An arginine flanked by a leucine and an isoleucine, partway along a β-strand, marked the centre of the site on this target, an OmpA-like peptidoglycan-associated outer membrane protein from Actinomycetes. The binder was a 63-residue miniprotein with three strands and a helix. All structures and binding effects here were computed, and would need experiments to confirm them.

Target sequence: MFRSVSAALAVGLAVAAPSPAPTQGPDPTPGPLAQAPIIDVRAPVIDIELRIGNLDESIIDADTPARNRITMAADVLFAFDRAALTAEAEERLAQAADMLRQEAGGKRVRIDGHTDAKGDDAYNLALSLRRARAVERALAPLLEGTGITFAVKGHGAAVPVAPNTMPDEYGRTVDNPRGRAKNRRVEITFSR

Starting binder: QSISEYEIIPPLPSLGAFIFFTVRDGRLRAITYLKRKNYSPEEKKRIKEIQKKKFEEKKKELQ

Modelled complex:
């Protein structure tokens, strides 16, 4: 059973991007995946997130009235299966530090690490914690004098934001690489 | 529980930005603005105001 996960997997570029390239041979018969799901949006909307991100969604700033959250893609921050920060991480972390300096002075800032559902739960828990700690160590010197304090936690795969699997055109459960990429993330959260 | 994106404002390639809504559990949960370039604090404020206006318009449309 999926836990409640955001449909934020609606990859903003996925609709703008062409449908999966047609096969070079005859078009396969459309399966159940060819049909858009019917969604009832008449339910009340509470605490909508106002999200701003870059085109590849490697950093997303998401605000509600109650809190601000910065989400960074683990694939940009870390090499596969590692907790050491990449050179590419520097730009994303500098951007996150700028946001925190502007909005989070004097606040307790949570840093939460997350993985996708591939692999061992205990391993993923440890990896996610090490990743969150690496982000804290990189941000702390950039935020000296701000009064910001950090709380660090790893969640492994326990708190997905997108489905790790999806149905194929025949209703069978298959891997969802886009969802897994969304789940591989570090979240930085503070109350408003 | 099945979650999907179902309404996306078409991309504006000449502006390098996309805006889309996210629905979860039958509820409108987010409006996302994706940009090619980084943004200043002033631009962030402007984008948030646009998002608030589009959210209110969408909410009225769905009533």
């Amino acid at each position: 059973m999926f836990r409640s996960v955001s449909a934020a997997l609606a990859v903003g570029l996925a609709v703008a991007a062409p449908s999966p390239a047609p096969t070079q041979g005859p078009d396969p018969t459309p399966g159940p995946l060819a049909q858009a799901p019917i969604i009832d949006v008449r339910a009340p909307v509470i605490d909508i997130e106002l999200r701003i991100g870059n085109l590849d969604e490697s950093i997303i700033d998401a605000d509600t009235p109650a809190r601000n959250r910065i989400t960074m893609a683990a694939d940009v921050l870390f090499a596969f299966d590692r907790a050491a920060l990449t050179a590419e991480a520097e730009e994303r972390l500098a951007q996150a530090a700028d946001m925190l300096r502007q909005e989070a002075g004097g606040k307790r800032v949570r840093i939460d690490g997350h993985t996708d559902a591939k692999g061992d739960d205990a391993y993923n828990l440890a990896l996610s914690l090490r990743r969150a700690r690496a982000v804290e160590r990189a941000l702390a010197p950039l935020l000296e004098g701000t009064g910001i304090t950090f709380a660090v936690k790893g969640h492994g795969a326990a708190v997905p934001v997108a489905p790790n699997t999806m149905p194929d055109e025949y209703g069978r459960t298959v891997d969802n690489p886009r969802g897994r990429a969304k789940n591989r993330r570090v979240e930085i959260t503070f109350s408003r | 529980q099945s979650i999907s994106e179902y309404e996306i404002i078409p991309p504006l390639p000449s502006l390098g930005a996309f805006i889309f809504f996210t629905v979860r559990d039958g509820r409108l949960r987010a409006i996302t603005y994706l940009k090619r370039k980084n943004y200043s604090p002033e631009e962030k404020k402007r984008i948030k105001e646009i998002q608030k206006k589009k959210f209110e318009e969408k909410k009225k449309e769905l009533q």

The binder's third strand paired with the target's strand through backbone hydrogen bonds, running from target Glu49 past that arginine, Arg51, to Gly53 and Leu55. The binder's helix lay alongside, covering target Leu50 and Ile52 and bringing lysines up to an acidic patch of Asp61, Asp63 and Glu103. Each design was compared with the baseline, the best sequence up to that point. All mutations were in the binder.

With T22F+R36A, predicted binding was much weaker, and no reliable complex emerged. Thr22, on the second strand, had made no steady contact, while loop residue Arg36 had lain against target Leu55. Alanine may have left that leucine uncovered, though the added phenylalanine could also have interfered.

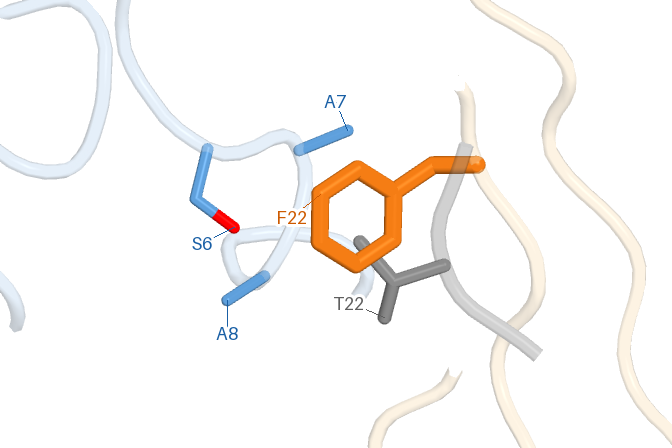
T22F laid onto the earlier pose near target Ser6, Ala7 and Ala8, with the old side chain gray, the new one orange and target residues blue. Dashes in these pictures mark polar contacts in a single prediction; the text follows the consensus of the predictions, so the two can differ.

Y6F+F55W was predicted to be very harmful. Tyr6 had only grazed target Ile39, but Phe55, on the helix, had rested on target Val45 and Ile48. Tryptophan may have been too bulky there, although the binder's placement was too uncertain to tell.

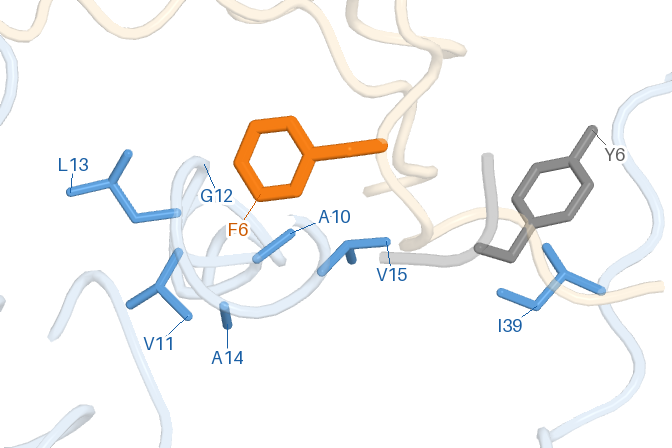
Y6F laid onto the earlier pose, with target Ala10 through Val15 and Ile39.

F20L+R46K sharply reduced predicted binding. Phe20 had brushed target Glu57, and neither new side chain made a steady contact. The binder shifted, its Val23 leaving target Ile39 and its Leu34 leaving target Asn54. Why such peripheral changes moved it was unclear.

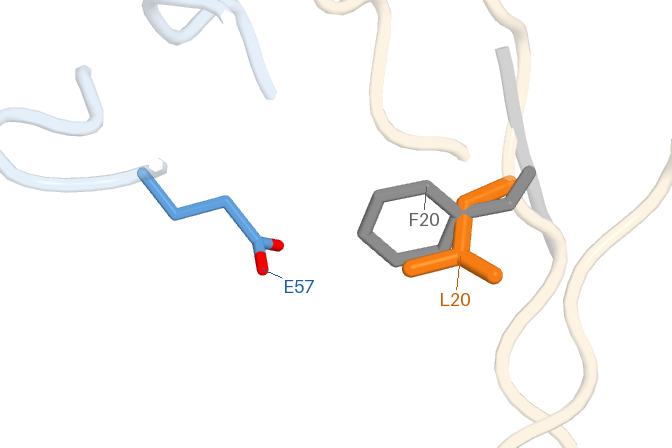
F20L near target Glu57, with the old binder laid onto the new pose.

For L34F+F55L, predicted binding was weaker. At the end of the paired strand, Phe34 kept target Gly53, Leu55 and Glu57 but lost Asn54, and the smaller leucine at binder position 55 reached Ile48 but not Val45. As the pose moved, binder Lys48 lost its hydrogen bond to the Leu50 backbone and its contact with Ile52, and approached the like-charged target Arg192. Both mutations plausibly loosened the fit.

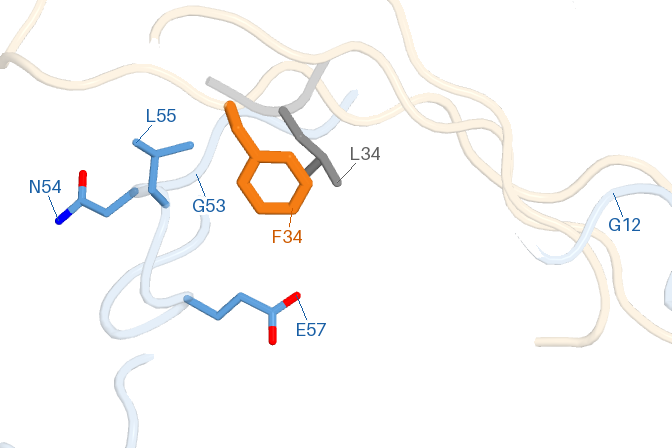
L34F with target Gly53, Asn54, Leu55 and Glu57.

P10L+F20L improved predicted binding and became the baseline. The contacts offered little explanation: position 10 had no steady partner before or after, Leu20 skimmed target Glu57 just as Phe20 had, and binder Lys48 slipped off target Ile52 in the adjusted pose. Replacing proline with leucine might have regularized the first strand. F20L had now appeared in designs with opposite outcomes, so its own contribution remained uncertain.

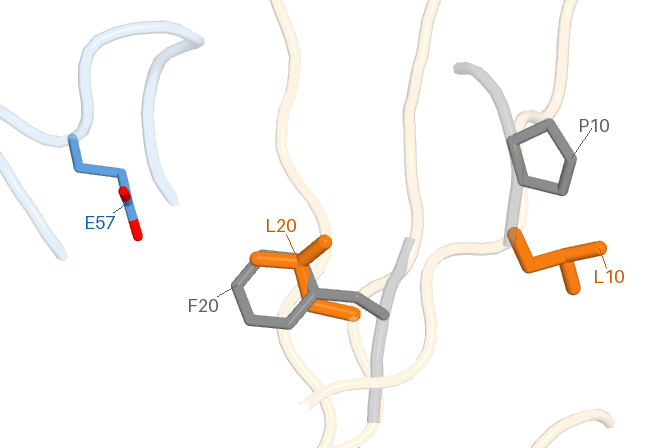
F20L and P10L with target Glu57, the old binder laid onto the new pose.

F18L+L28E made the binder far less likely to bind, by the model, and left it without a settled position. Phe18 had covered target Leu55, and Leu28 had lightly touched target Ile48. Shrinking one and charging the other probably cost nonpolar contact at both ends of the strand pairing.

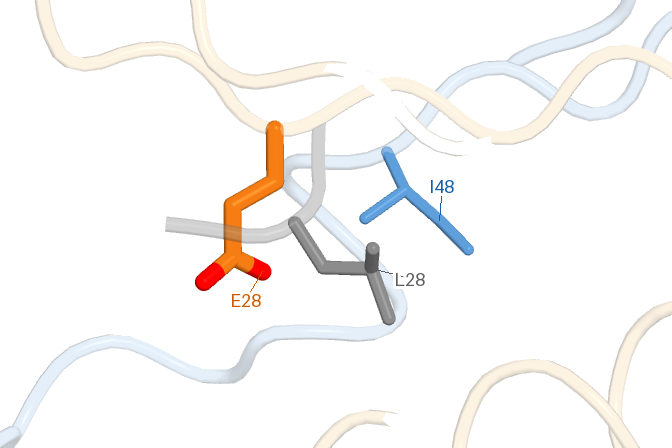
L28E laid onto the earlier pose beside target Ile48.

Predicted binding was greatly reduced by E7R+L34H. Glu7 had only just reached target Ala14, whereas Leu34 had fitted against the target's turn from Gly53 to Glu57. No dependable pose was found, perhaps because a flat, polar histidine could not stand in for that leucine.

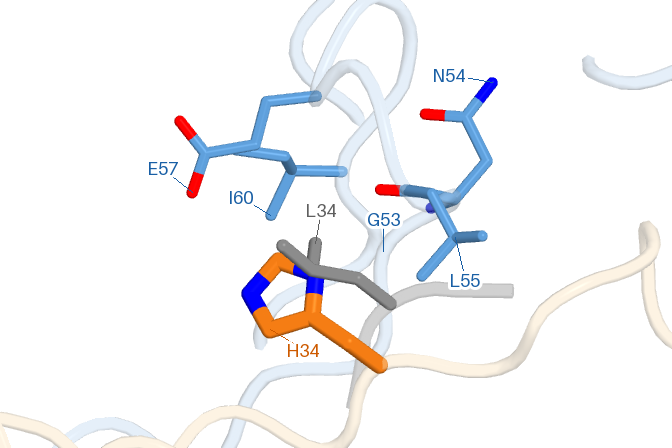
L34H with target Gly53, Asn54, Leu55, Glu57 and Ile60.

E7L+Q63A was also predicted to be very harmful, with no convincing docking. Glu7 was marginal to the interface and the terminal Gln63 had no steady contact, so the contacts did not account for the result.

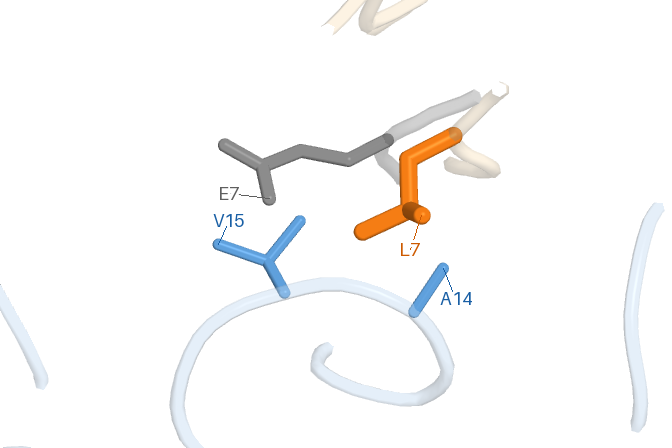
E7L laid onto the earlier pose near target Ala14 and Val15.

I3V+T32E gave much weaker predicted binding and an ill-defined complex. Ile3 had barely met target Val11, but Thr32 had sat against Arg51 in the middle of the paired strand. Although glutamate might have been expected to attract the arginine, it lacks the β-branching that suits threonine to a strand, which may have mattered more.

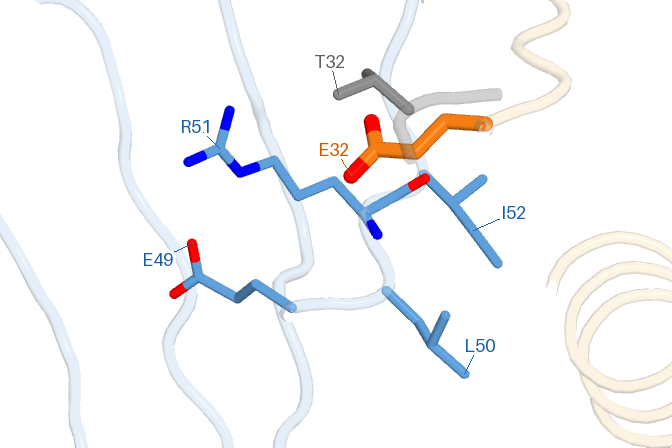
T32E laid onto the earlier pose, with target Glu49 through Ile52.

With I31M+L34Y, predicted binding fell steeply. Met31 kept the backbone bonds to target Glu49 and Arg51 and the contact with Leu50, and also reached Ile48. Tyr34 hydrogen-bonded to target Glu57, and in the shifted pose binder Tyr6 met target Ile39. These gains did not rescue the design. Like phenylalanine before it, Tyr34 lost Asn54, suggesting that a ring fitted this turn poorly.

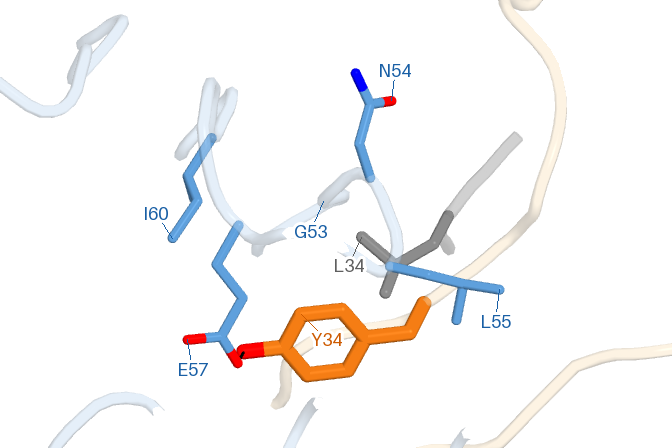
L34Y with target Gly53, Asn54, Leu55, Glu57 and Ile60.

Y6I+T32Y left the binder much less likely to bind, by the model, and it could not be placed with confidence. Tyr6 had been at the fringe, by target Ala14. The likelier cause was again the loss of the compact Thr32 beside target Arg51, though neither mutation was tested alone.

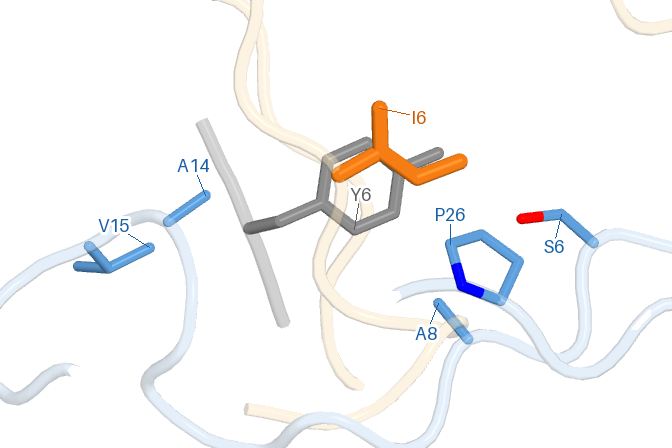
Y6I laid onto the earlier pose near target Ser6, Ala8, Ala14, Val15 and Pro26.

With K44D+K48R, predicted binding was stronger, and both mutations joined the baseline. On the helix, Lys44 had formed salt bridges with target Asp61, Asp63 and Glu103, and Lys48 with Asp63. Asp44 gave up those bridges and sat close to the like-charged Asp61, though it still touched Ile52. Arg48, however, bridged both aspartates, hydrogen-bonded to the backbone of Leu50 and Asp61, and lay against Leu50 and Ile52. Its broad guanidinium group, able to serve several acceptors at once, plausibly outweighed the loss, but the two mutations were never separated.

The pose shifted as well. Binder Lys35 came onto target Ile52, binder Asn38 hydrogen-bonded to target Glu91, and binder Tyr39 exchanged target Ile52 and Asp61 for Asp98.

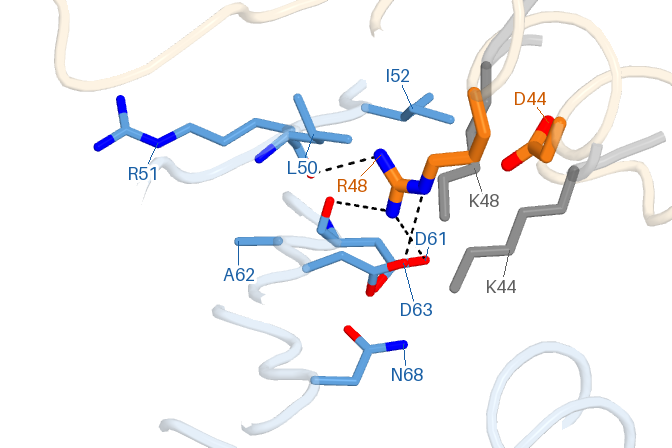
K48R and K44D with target Leu50, Arg51, Ile52, Asp61 and Asp63.

R27K+L34E was predicted to be severely harmful and yielded no trustworthy pose. Arg27 had been near target Arg42, and lysine preserved that like charge. Glu34 would have put a carboxylate beside target Glu57 in place of leucine's nonpolar contact, the more obvious liability.

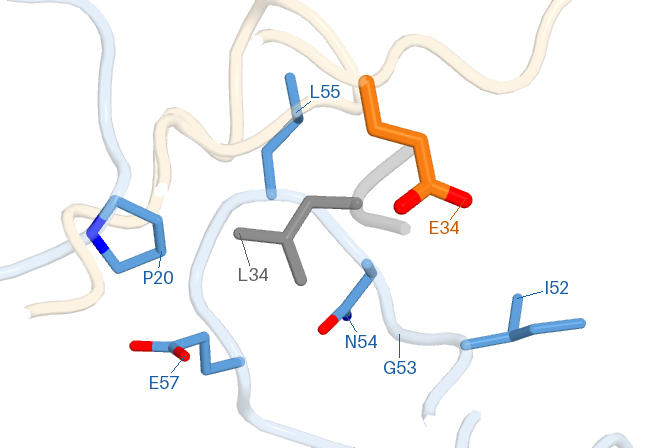
L34E laid onto the earlier pose, with target Ile52 through Leu55 and Glu57.

Predicted binding was far weaker for R27Y+I31L. Tyrosine removed the positive charge near target Arg42, yet the complex became unresolved. Ile31 had paired with target Glu49 and Arg51 while leaning on Leu50. Leucine, like methionine earlier, lacks its β-branch and may have supported the strand less well.

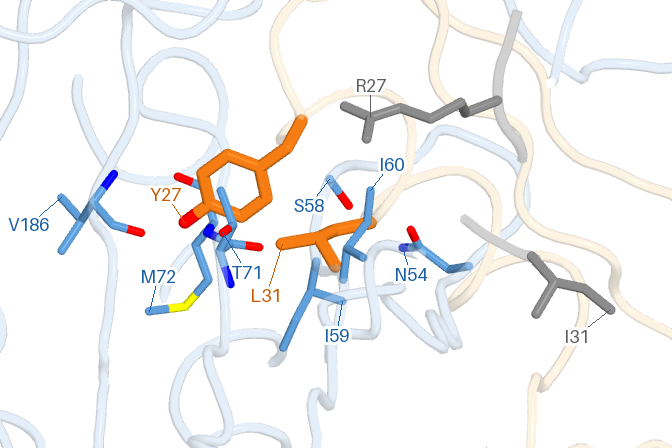
R27Y and I31L laid onto the earlier pose, with target Asn54, Ser58, Ile59 and Ile60 among the residues drawn.

E7Y+L34A greatly reduced predicted binding, and the binder's position was again in doubt. Glu7 had no steady contact in this baseline, while alanine was probably too short to fill Leu34's place against target Gly53, Asn54, Leu55 and Glu57.

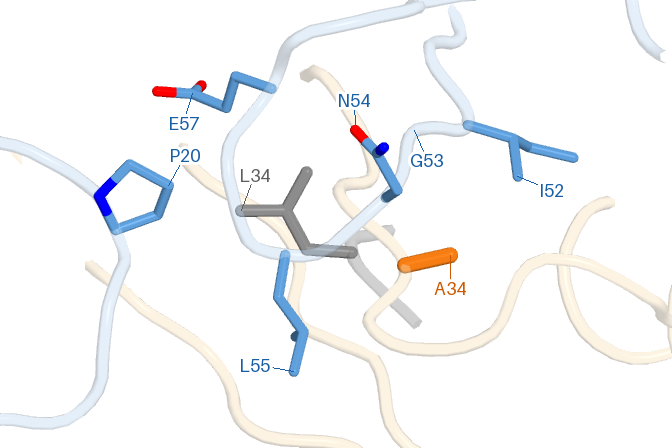
L34A laid onto the earlier pose, with target Ile52 through Leu55 and Glu57.

A30V+L62I made binding much less likely, by the model, with no clear bound arrangement. Leu62 had no steady partner by this stage, but Ala30 had nestled against target Glu49 and Arg51. Even valine may have crowded those long side chains.

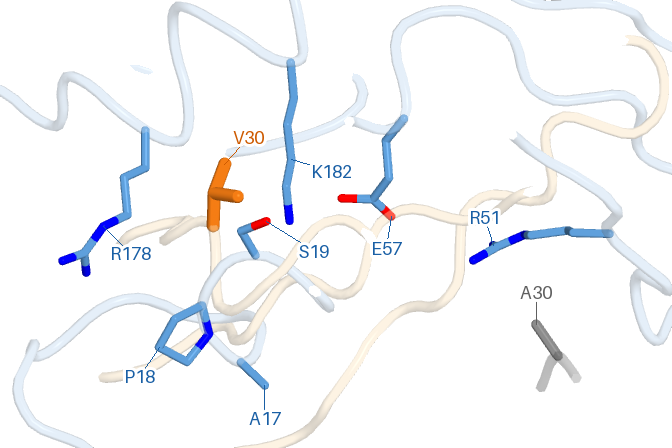
A30V laid onto the earlier pose, with target Arg51 and Glu57 among the residues drawn.

The best design overall carried P10L+F20L+K44D+K48R. Its predicted binding was much stronger than that of the starting binder, and its interface was modelled with confidence.

Final binder: QSISEYEIILPLPSLGAFILFTVRDGRLRAITYLKRKNYSPEEDKRIREIQKKKFEEKKKELQ

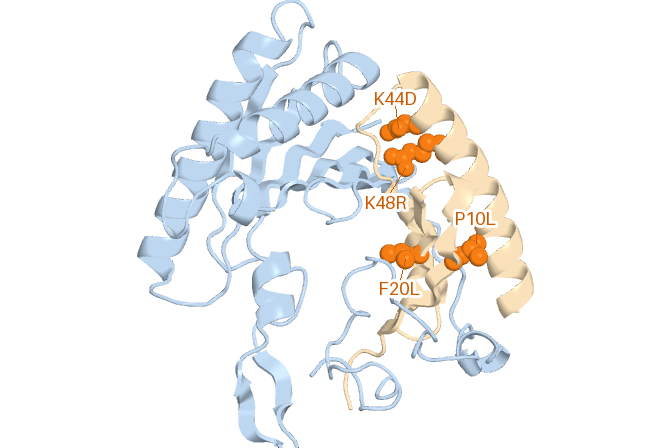
The final complex, with the target pale blue, the binder pale orange and the side chains that differ from the start as orange spheres.

The predictions favored a binder that paired its backbone, from residue 29 to 35, with the target's strand from Glu49 to Leu55. Along that stretch they favored a small Ala30 by target Glu49 and Arg51, β-branched Ile31 and Thr32 against Leu50 and Arg51, and a medium-sized, nonpolar Leu34 at the turn. Binder Phe18 and Arg36 covered target Leu55, and binder Phe55 covered Ile48. On the helix, the preferred combination was Asp44 with Arg48, the arginine lying across target Leu50 and Ile52 to reach Asp61 and Asp63.

The changes to avoid, by these predictions, were rings, charges or a very short side chain at binder position 34, extra bulk at 30, loss of β-branching at 31 or 32, and a change of size at 55. Because mutations always came in pairs, each of these preferences remained an inference.